Q: The target is nucleoside 2-deoxyribosyltransferase: MMHVFIAGLMQGSREDHLIDAQDYRSRITQALQVHVPGVKITDPYGLHPDSINYGLEKVRDTFVSMADLAGEADVLIAYLPQASMGTAIEMWTAFNANKYIIVVTPLKHNWVVRVTADEILPDLDTLLKQIENGRLAQLLDRKRLSPD

The starting minibinder is: MTEVEEEWLGNEAEVLGITDEQAEELRAALARALERNPDAFDAFRAEYKKSVRLPSEEAFRRLLEVAERYAQ

Backbone model:
């Protein structure tokens, strides 16, 4: 089973007017489900919508758990319209586990992006077109053939 | 090789500072490796991460060796 981890800014905590129907996480998820049959998707912000209210022990457990999942996935897709330290940690974990990292960002000169990304895409529409045209599925099919 | 793999290699060859001839040699070797072993791209990427801090000639030799090993 191919596994994709979706990393990026928590939509509701920083850009309230962007919580509308333009949710990047659901758009990526839908495209993957349509074009990559049988894909497993981890969306940590969908799993923890109330995380702003967590006490420190639960914050620690959640942070470590999400970083571990980022290193277990086959592909990490990071949506970074702005820098995020939590996303950078997930990217670093995937990088050290030699997982394929796609970053959707205008921050092409950011050191974390430059060091860790296998692909840097300028916007979400570019990523969605790559999913729809089968380029990502070809990469994920090779990874499915490899033992974990 | 897929378009993703070719674009990846083109970008990273520029980072390494190898010649166009060396980049083409790596591409051809990786393409042959991928015909035999689906793990070749991941192995190549892992070696790239170890090699990026080395002089370009050493990085080239190490990457070519990995690709050739996976072509067997």

A: All structures and binding effects here are computed predictions, not experimental findings.

Q: Would changing the binder's glutamate 3 to glutamine and alanine 46 to tyrosine give me a better binder?

A: No, it is predicted to be worse, so the start remains the incumbent. The substitutions lie in helices 1 and 3, but neither design docks reliably enough for contacts to explain the result.

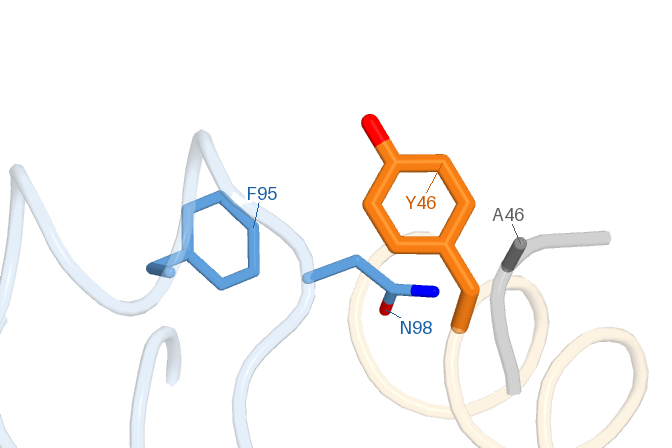
Alanine 46 to tyrosine near target Phe95 and Asn98, with the old side chain gray, the new one orange and target residues blue. Throughout, dashed lines are the polar contacts of just the one model drawn; the text goes by what most predictions agree on, which may be fewer bonds.

Q: How would you describe the impact of glutamate 3 to methionine?

A: Strongly positive in the prediction, and this variant becomes the incumbent. The binder now has a defined placement, yet Met3 makes no lasting target contact, so the benefit may be indirect.

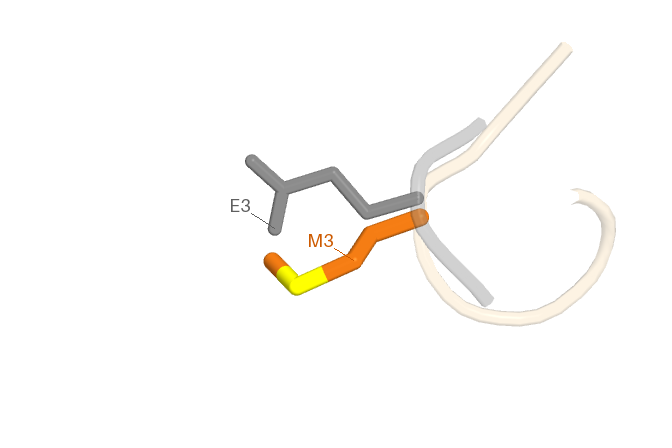
Glutamate 3 to methionine, with the old binder overlaid on the new pose and no target residue close enough to draw.

Q: How do valine 4 to threonine and lysine 49 to arginine affect the favourability of binding?

A: It is predicted to fall sharply, so both are dropped. In helix 1, Thr4 still rests against target Glu119. In helix 3, Arg49 keeps lysine's contacts with target Phe95, Asn98 and Lys99 and adds a salt bridge to Asp118. Binder Arg45, however, loses its hydrogen bond to the target's Lys99 backbone. That may matter, though neither substitution can be singled out.

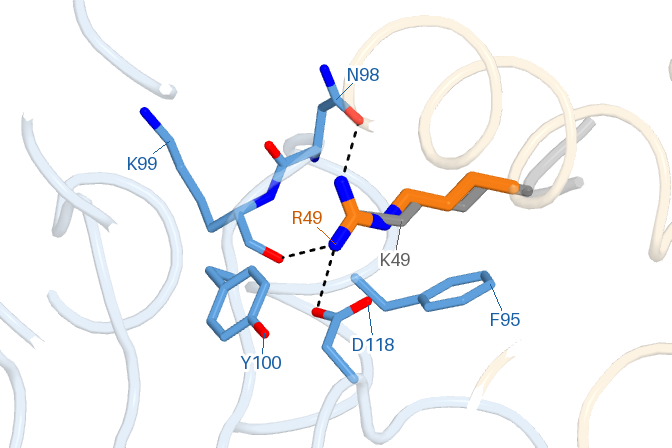
Lysine 49 to arginine near target Phe95, Asn98, Lys99 and Asp118.

Q: Does phenylalanine 44 to methionine tighten or loosen the modelled complex?

A: It tightens the modelled complex, and Met44 joins Met3 in the incumbent. The contacts do not explain why: neither side chain at this helix 3 position steadily touches the target, and binder Trp8 even loses a hydrogen bond to target Asp118.

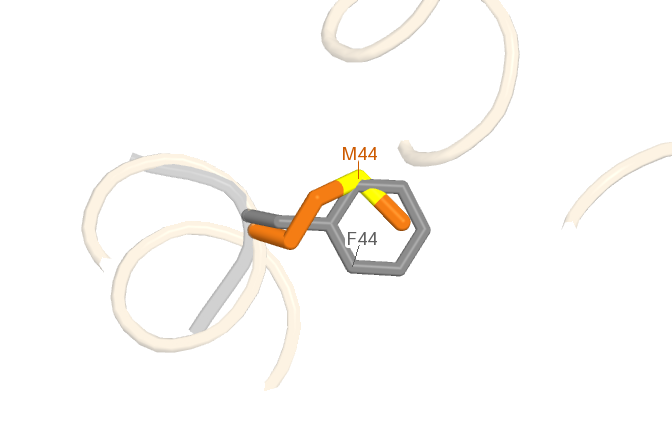
Phenylalanine 44 to methionine, with no target residue close enough to draw.

Q: Would aspartate 42 to arginine with lysine 49 to glutamine strengthen the grip?

A: No, the predicted grip is far weaker, with no dependable docking. In the incumbent, Asp42 has no steady partner, while Lys49 lies against target Phe95 and Asn98 and hydrogen-bonds to Asn98 and the Lys99 backbone. Either helix 3 substitution could be responsible.

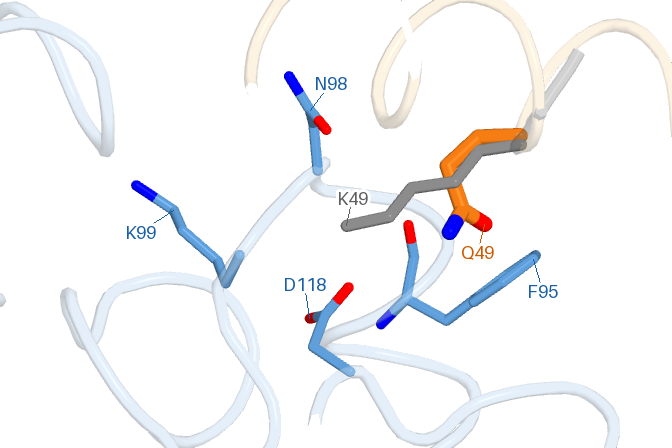
Lysine 49 to glutamine, overlaid on the earlier pose near target Phe95, Asn98 and Lys99.

Q: Would ordering valine 52 to alanine give me a better binder?

A: No, a much worse one is predicted. Val52, in helix 3, sits against target Phe95, and alanine loses that hydrophobic contact, presumably because it is too short. Binder Arg45 also ends up near the like-charged target Lys143.

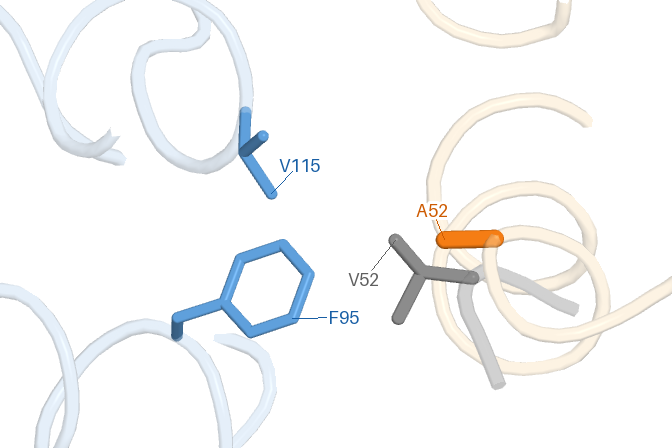
Valine 52 to alanine near target Phe95 and Val115.

Q: What is the impact of tyrosine 48 to phenylalanine?

A: Negative, the model suggests. This helix 3 ring still meets target Phe95, but without its hydroxyl it loses the hydrogen bond to the target's Val115 backbone, a likely cost. Binder Arg45 again approaches target Lys143.

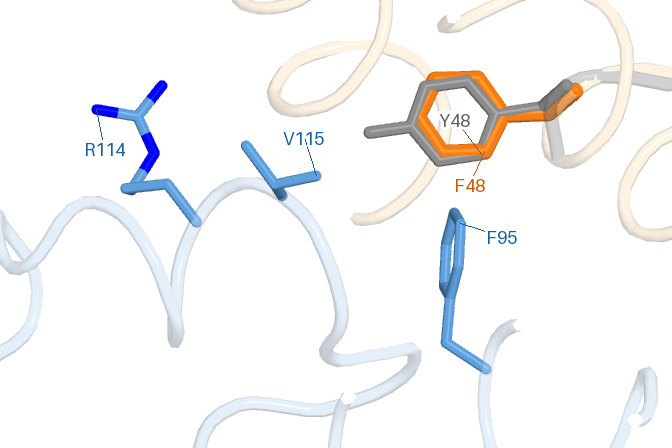
Tyrosine 48 to phenylalanine near target Phe95, Arg114 and Val115.

Q: How does tryptophan 8 to phenylalanine affect the favourability of binding?

A: The computed favourability drops steeply. Trp8, in helix 1, leans on target Asp118, whereas the smaller ring holds no steady contact. The binder shifts, and its Arg45 loses hold of target Lys99 and Tyr100, suggesting that tryptophan helps seat the wider interface.

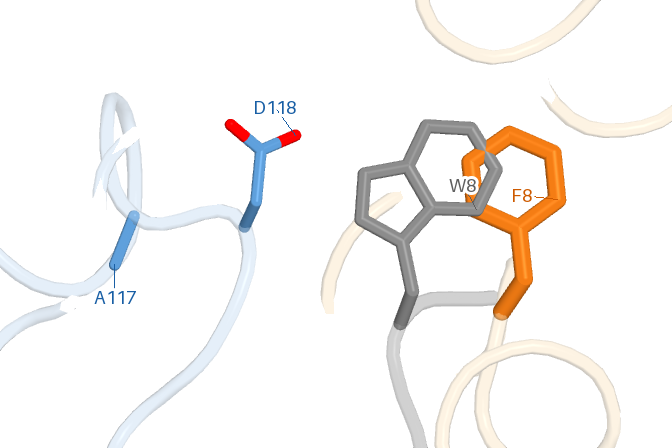
Tryptophan 8 to phenylalanine near target Ala117 and Asp118.

Q: Do valine 15 to alanine and arginine 45 to lysine tighten or loosen the complex?

A: They greatly loosen the modelled complex, leaving its arrangement uncertain. The incumbent's Val15, in helix 1, touches target Arg114 and Val115. Its Arg45, in helix 3, bonds to the target's Lys99 backbone, lies against Tyr100 and forms a salt bridge with Asp118. Shortening either side chain could be costly.

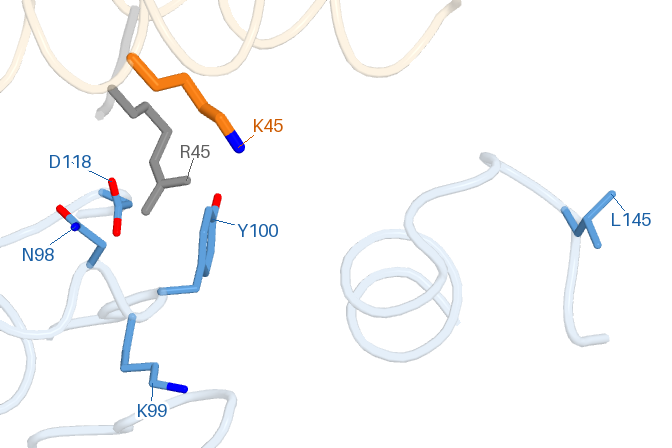
Arginine 45 to lysine near target Lys99, Tyr100 and Asp118.

Q: Would aspartate 42 to arginine alone strengthen the grip?

A: No, predicted binding is much weaker. Arg42 reaches target Lys143 and Arg144, and binder Glu5 and Lys49 gain salt bridges to target Arg142 and Asp118. But binder Trp8 loses its packing, and Arg45 and Lys49 each lose a hydrogen bond. A positive charge beside this basic stretch may unsettle more valuable contacts.

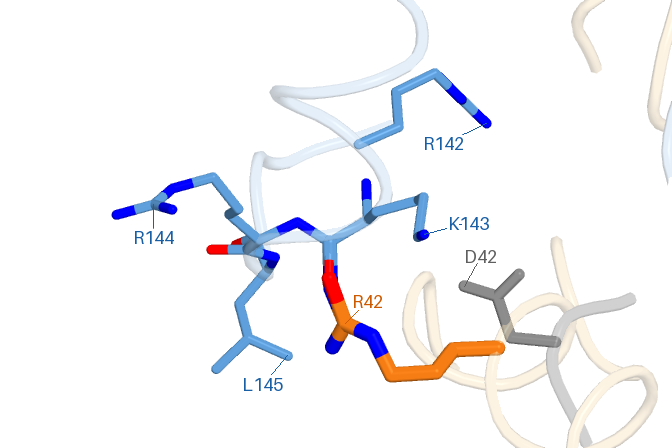
Aspartate 42 to arginine near target Arg142, Lys143 and Arg144.

Q: Would aspartate 39 to glutamate with alanine 46 to threonine give me a better binder?

A: No, an equivalent one is predicted, so the incumbent stays. Both sit in helix 3, where position 39 still has no steady partner. Ala46 only grazes target Asn98, while Thr46 rests against it and adds a hydrogen bond, without evident net benefit.

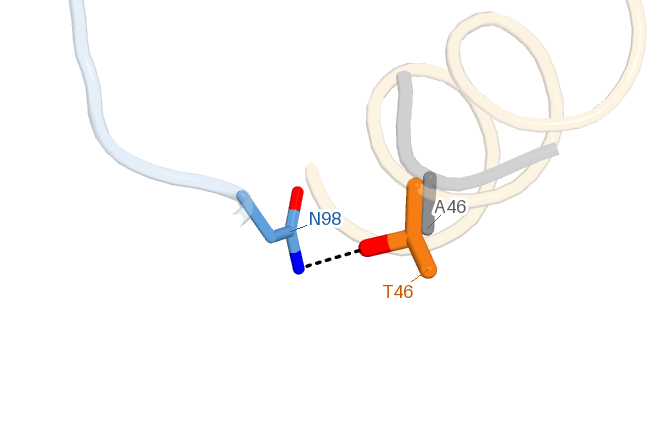
Alanine 46 to threonine near target Asn98.

Q: How would you describe the impact of asparagine 11 to leucine with lysine 49 to methionine?

A: Strongly negative in the model, with no reliable placement. Asn11, in helix 1, hydrogen-bonds to both the backbone and side chain of target Arg114. Both substitutions replace hydrogen-bonding groups with hydrophobic ones, a plausible cause, though their shares are unknown.

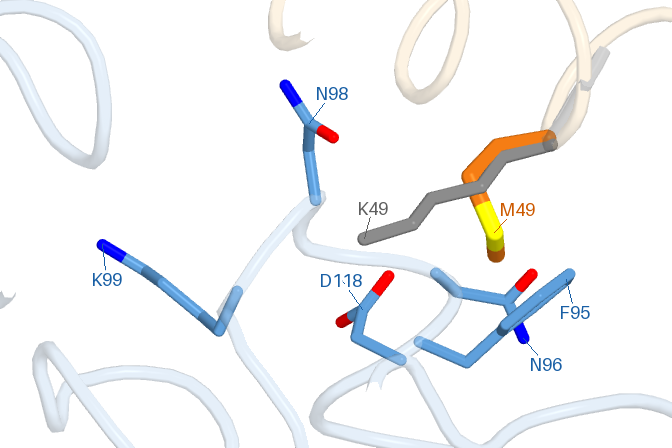
Lysine 49 to methionine, overlaid on the earlier pose near target Phe95, Asn98 and Lys99.

Q: How does arginine 53 to asparagine affect the favourability of binding?

A: It is expected to go down. Arg53 reaches from a binder loop to hydrogen-bond with target Asn96. Asparagine loses the bond, probably for lack of length.

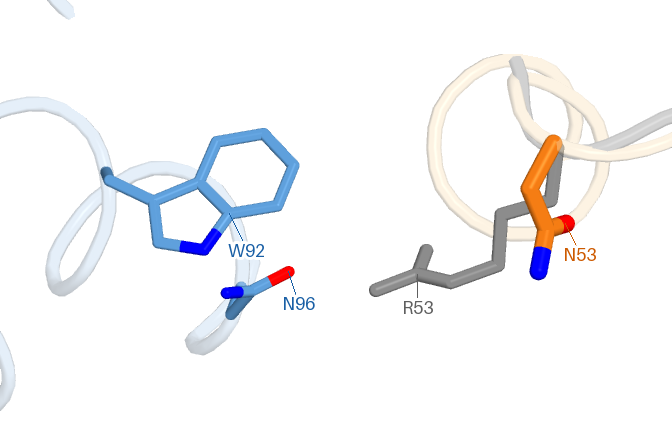
Arginine 53 to asparagine near target Trp92 and Asn96.

Q: Does aspartate 42 to glutamine tighten or loosen the complex?

A: It loosens the modelled complex severely, and docking becomes uncertain. Since neutral and positive replacements both fare badly, Asp42's negative charge may help at a distance, perhaps by attracting the target's basic stretch.

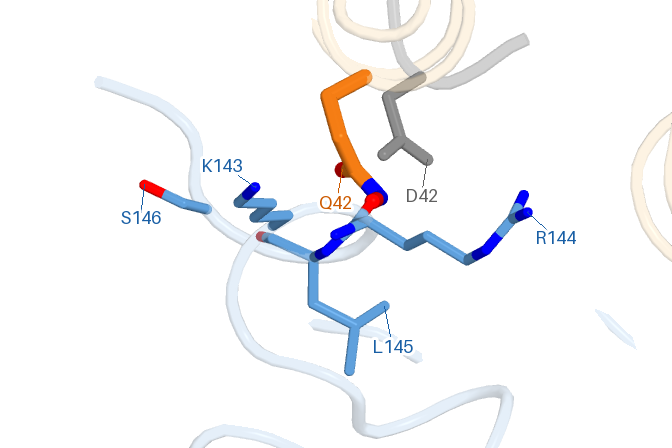
Aspartate 42 to glutamine near target Lys143 and Arg144.

Q: Would lysine 49 to glutamine alone strengthen the grip?

A: No, the predicted grip weakens greatly, and no clear binding mode emerges. Glutamine can hydrogen-bond, but may lack the reach or charge to replace lysine beside target Phe95, Asn98 and Lys99.

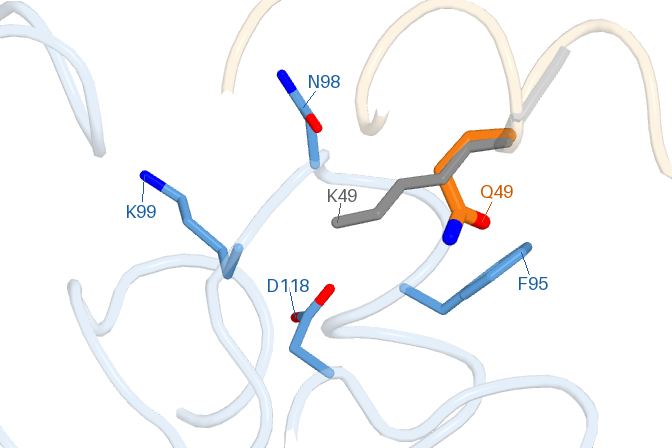
Lysine 49 to glutamine, overlaid on the earlier pose near target Phe95, Asn98, Lys99 and Asp118.

Q: Would ordering tyrosine 48 to phenylalanine with arginine 53 to tryptophan give me a better binder?

A: No, it is predicted to be far worse and cannot be placed reliably. The pair removes the groups that bond to target Val115 and Asn96. Phe48 alone costs less, so Trp53 probably adds to the damage.

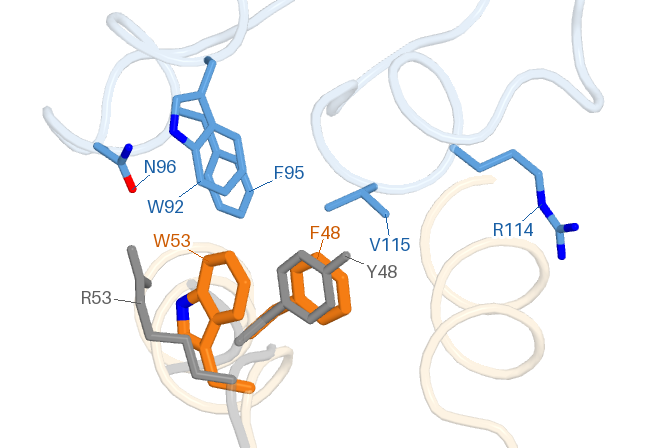
Tyrosine 48 to phenylalanine and arginine 53 to tryptophan near target Phe95, Asn96 and Val115.

Q: What is the impact of aspartate 42 to asparagine with arginine 45 to alanine?

A: Heavily negative by prediction, with no settled docking. Asparagine removes the charge at position 42, and alanine cannot reproduce arginine's bonds to target Lys99 and Asp118. Both may contribute.

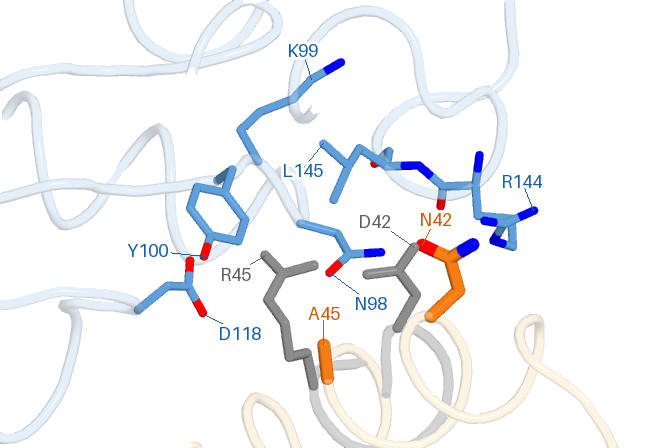
Arginine 45 to alanine and aspartate 42 to asparagine, overlaid on the earlier pose near target Lys99, Tyr100, Asp118 and Arg144.

Q: How does lysine 49 to glycine affect the favourability of binding?

A: It falls sharply in the model, and the binder's position becomes uncertain. Glycine offers no side chain to target Phe95, Asn98 or Lys99, and may also destabilise helix 3.

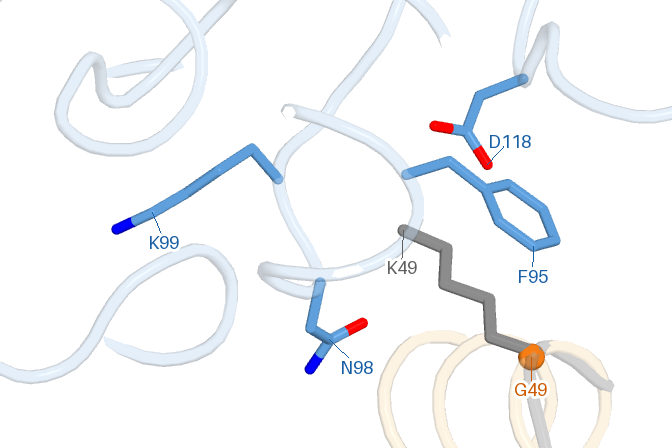
Lysine 49 to glycine, overlaid on the earlier pose near target Phe95, Asn98 and Lys99.

Q: Do glutamate 12 to lysine and lysine 49 to arginine tighten or loosen the complex?

A: They tighten the modelled complex, and both enter the incumbent. In helix 1, Glu12 only brushes target Arg114, Val115 and Ala117, while Lys12 hydrogen-bonds to the backbone of all three, as suits an amine facing carbonyl oxygens. Arg49 stays against target Phe95 and Asn98 without lysine's hydrogen bonds. Binder Trp8 regains its bond to target Asp118, though binder Arg53 releases target Asn96 and binder Arg45 nears target Lys143. The new bonds plausibly outweigh these costs, but the gain belongs to the pair.

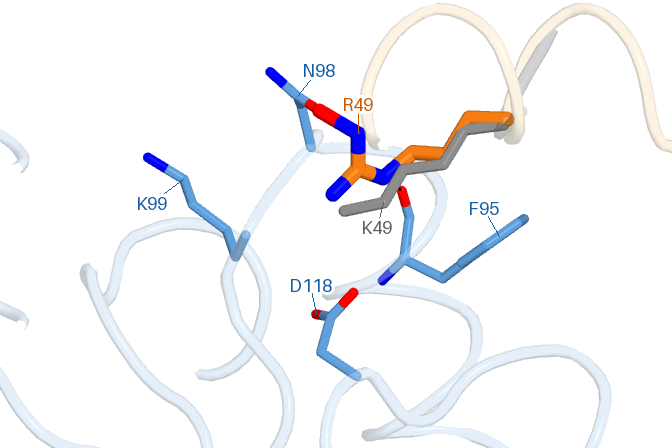
Lysine 49 to arginine near target Phe95, Asn98, Lys99 and Asp118.

Q: Which design comes out best?

A: The one carrying Met3, Lys12, Met44 and Arg49, which has a confidently modelled interface and is predicted to bind far better than the start: MTMVEEEWLGNKAEVLGITDEQAEELRAALARALERNPDAFDAMRAEYRKSVRLPSEEAFRRLLEVAERYAQ

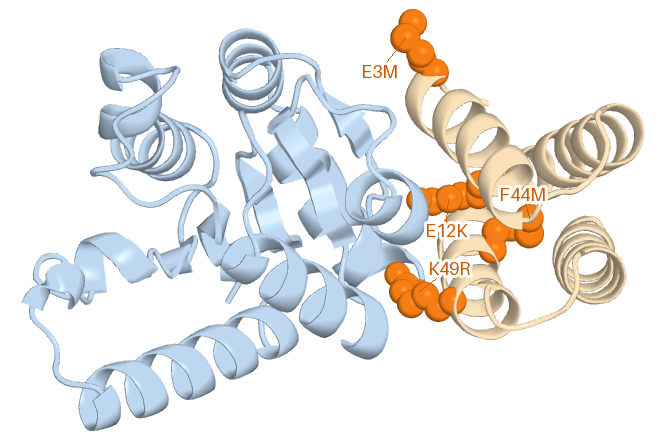
The final complex, with the target pale blue, the binder pale orange and side chains that differ from the start as orange spheres.

Q: What does this target want from a binder?

A: The predictions favour an interface built from helices 1 and 3. In helix 3, Tyr48, Val52 and a long, positive side chain at 49 gather around target Phe95, while binder Arg45 engages target Lys99, Tyr100 and Asp118. In helix 1, bulky Trp8 covers target Asp118, Val4 and Val15 supply packing, and Glu14 pairs with target Arg114. Hydrogen-bond donors at binder positions 11, 12 and 48 meet the target's backbone at Arg114, Val115 and Ala117.

They also favour Met3, Asp42 and Met44 in the binder despite their lack of steady contacts, and arginine over asparagine at 53. They argue against shrinking positions 8 or 52, removing the hydroxyl at 48, or losing the charge at 42 or 49. Extra salt bridges appear not to pay when they come with the loss of existing contacts.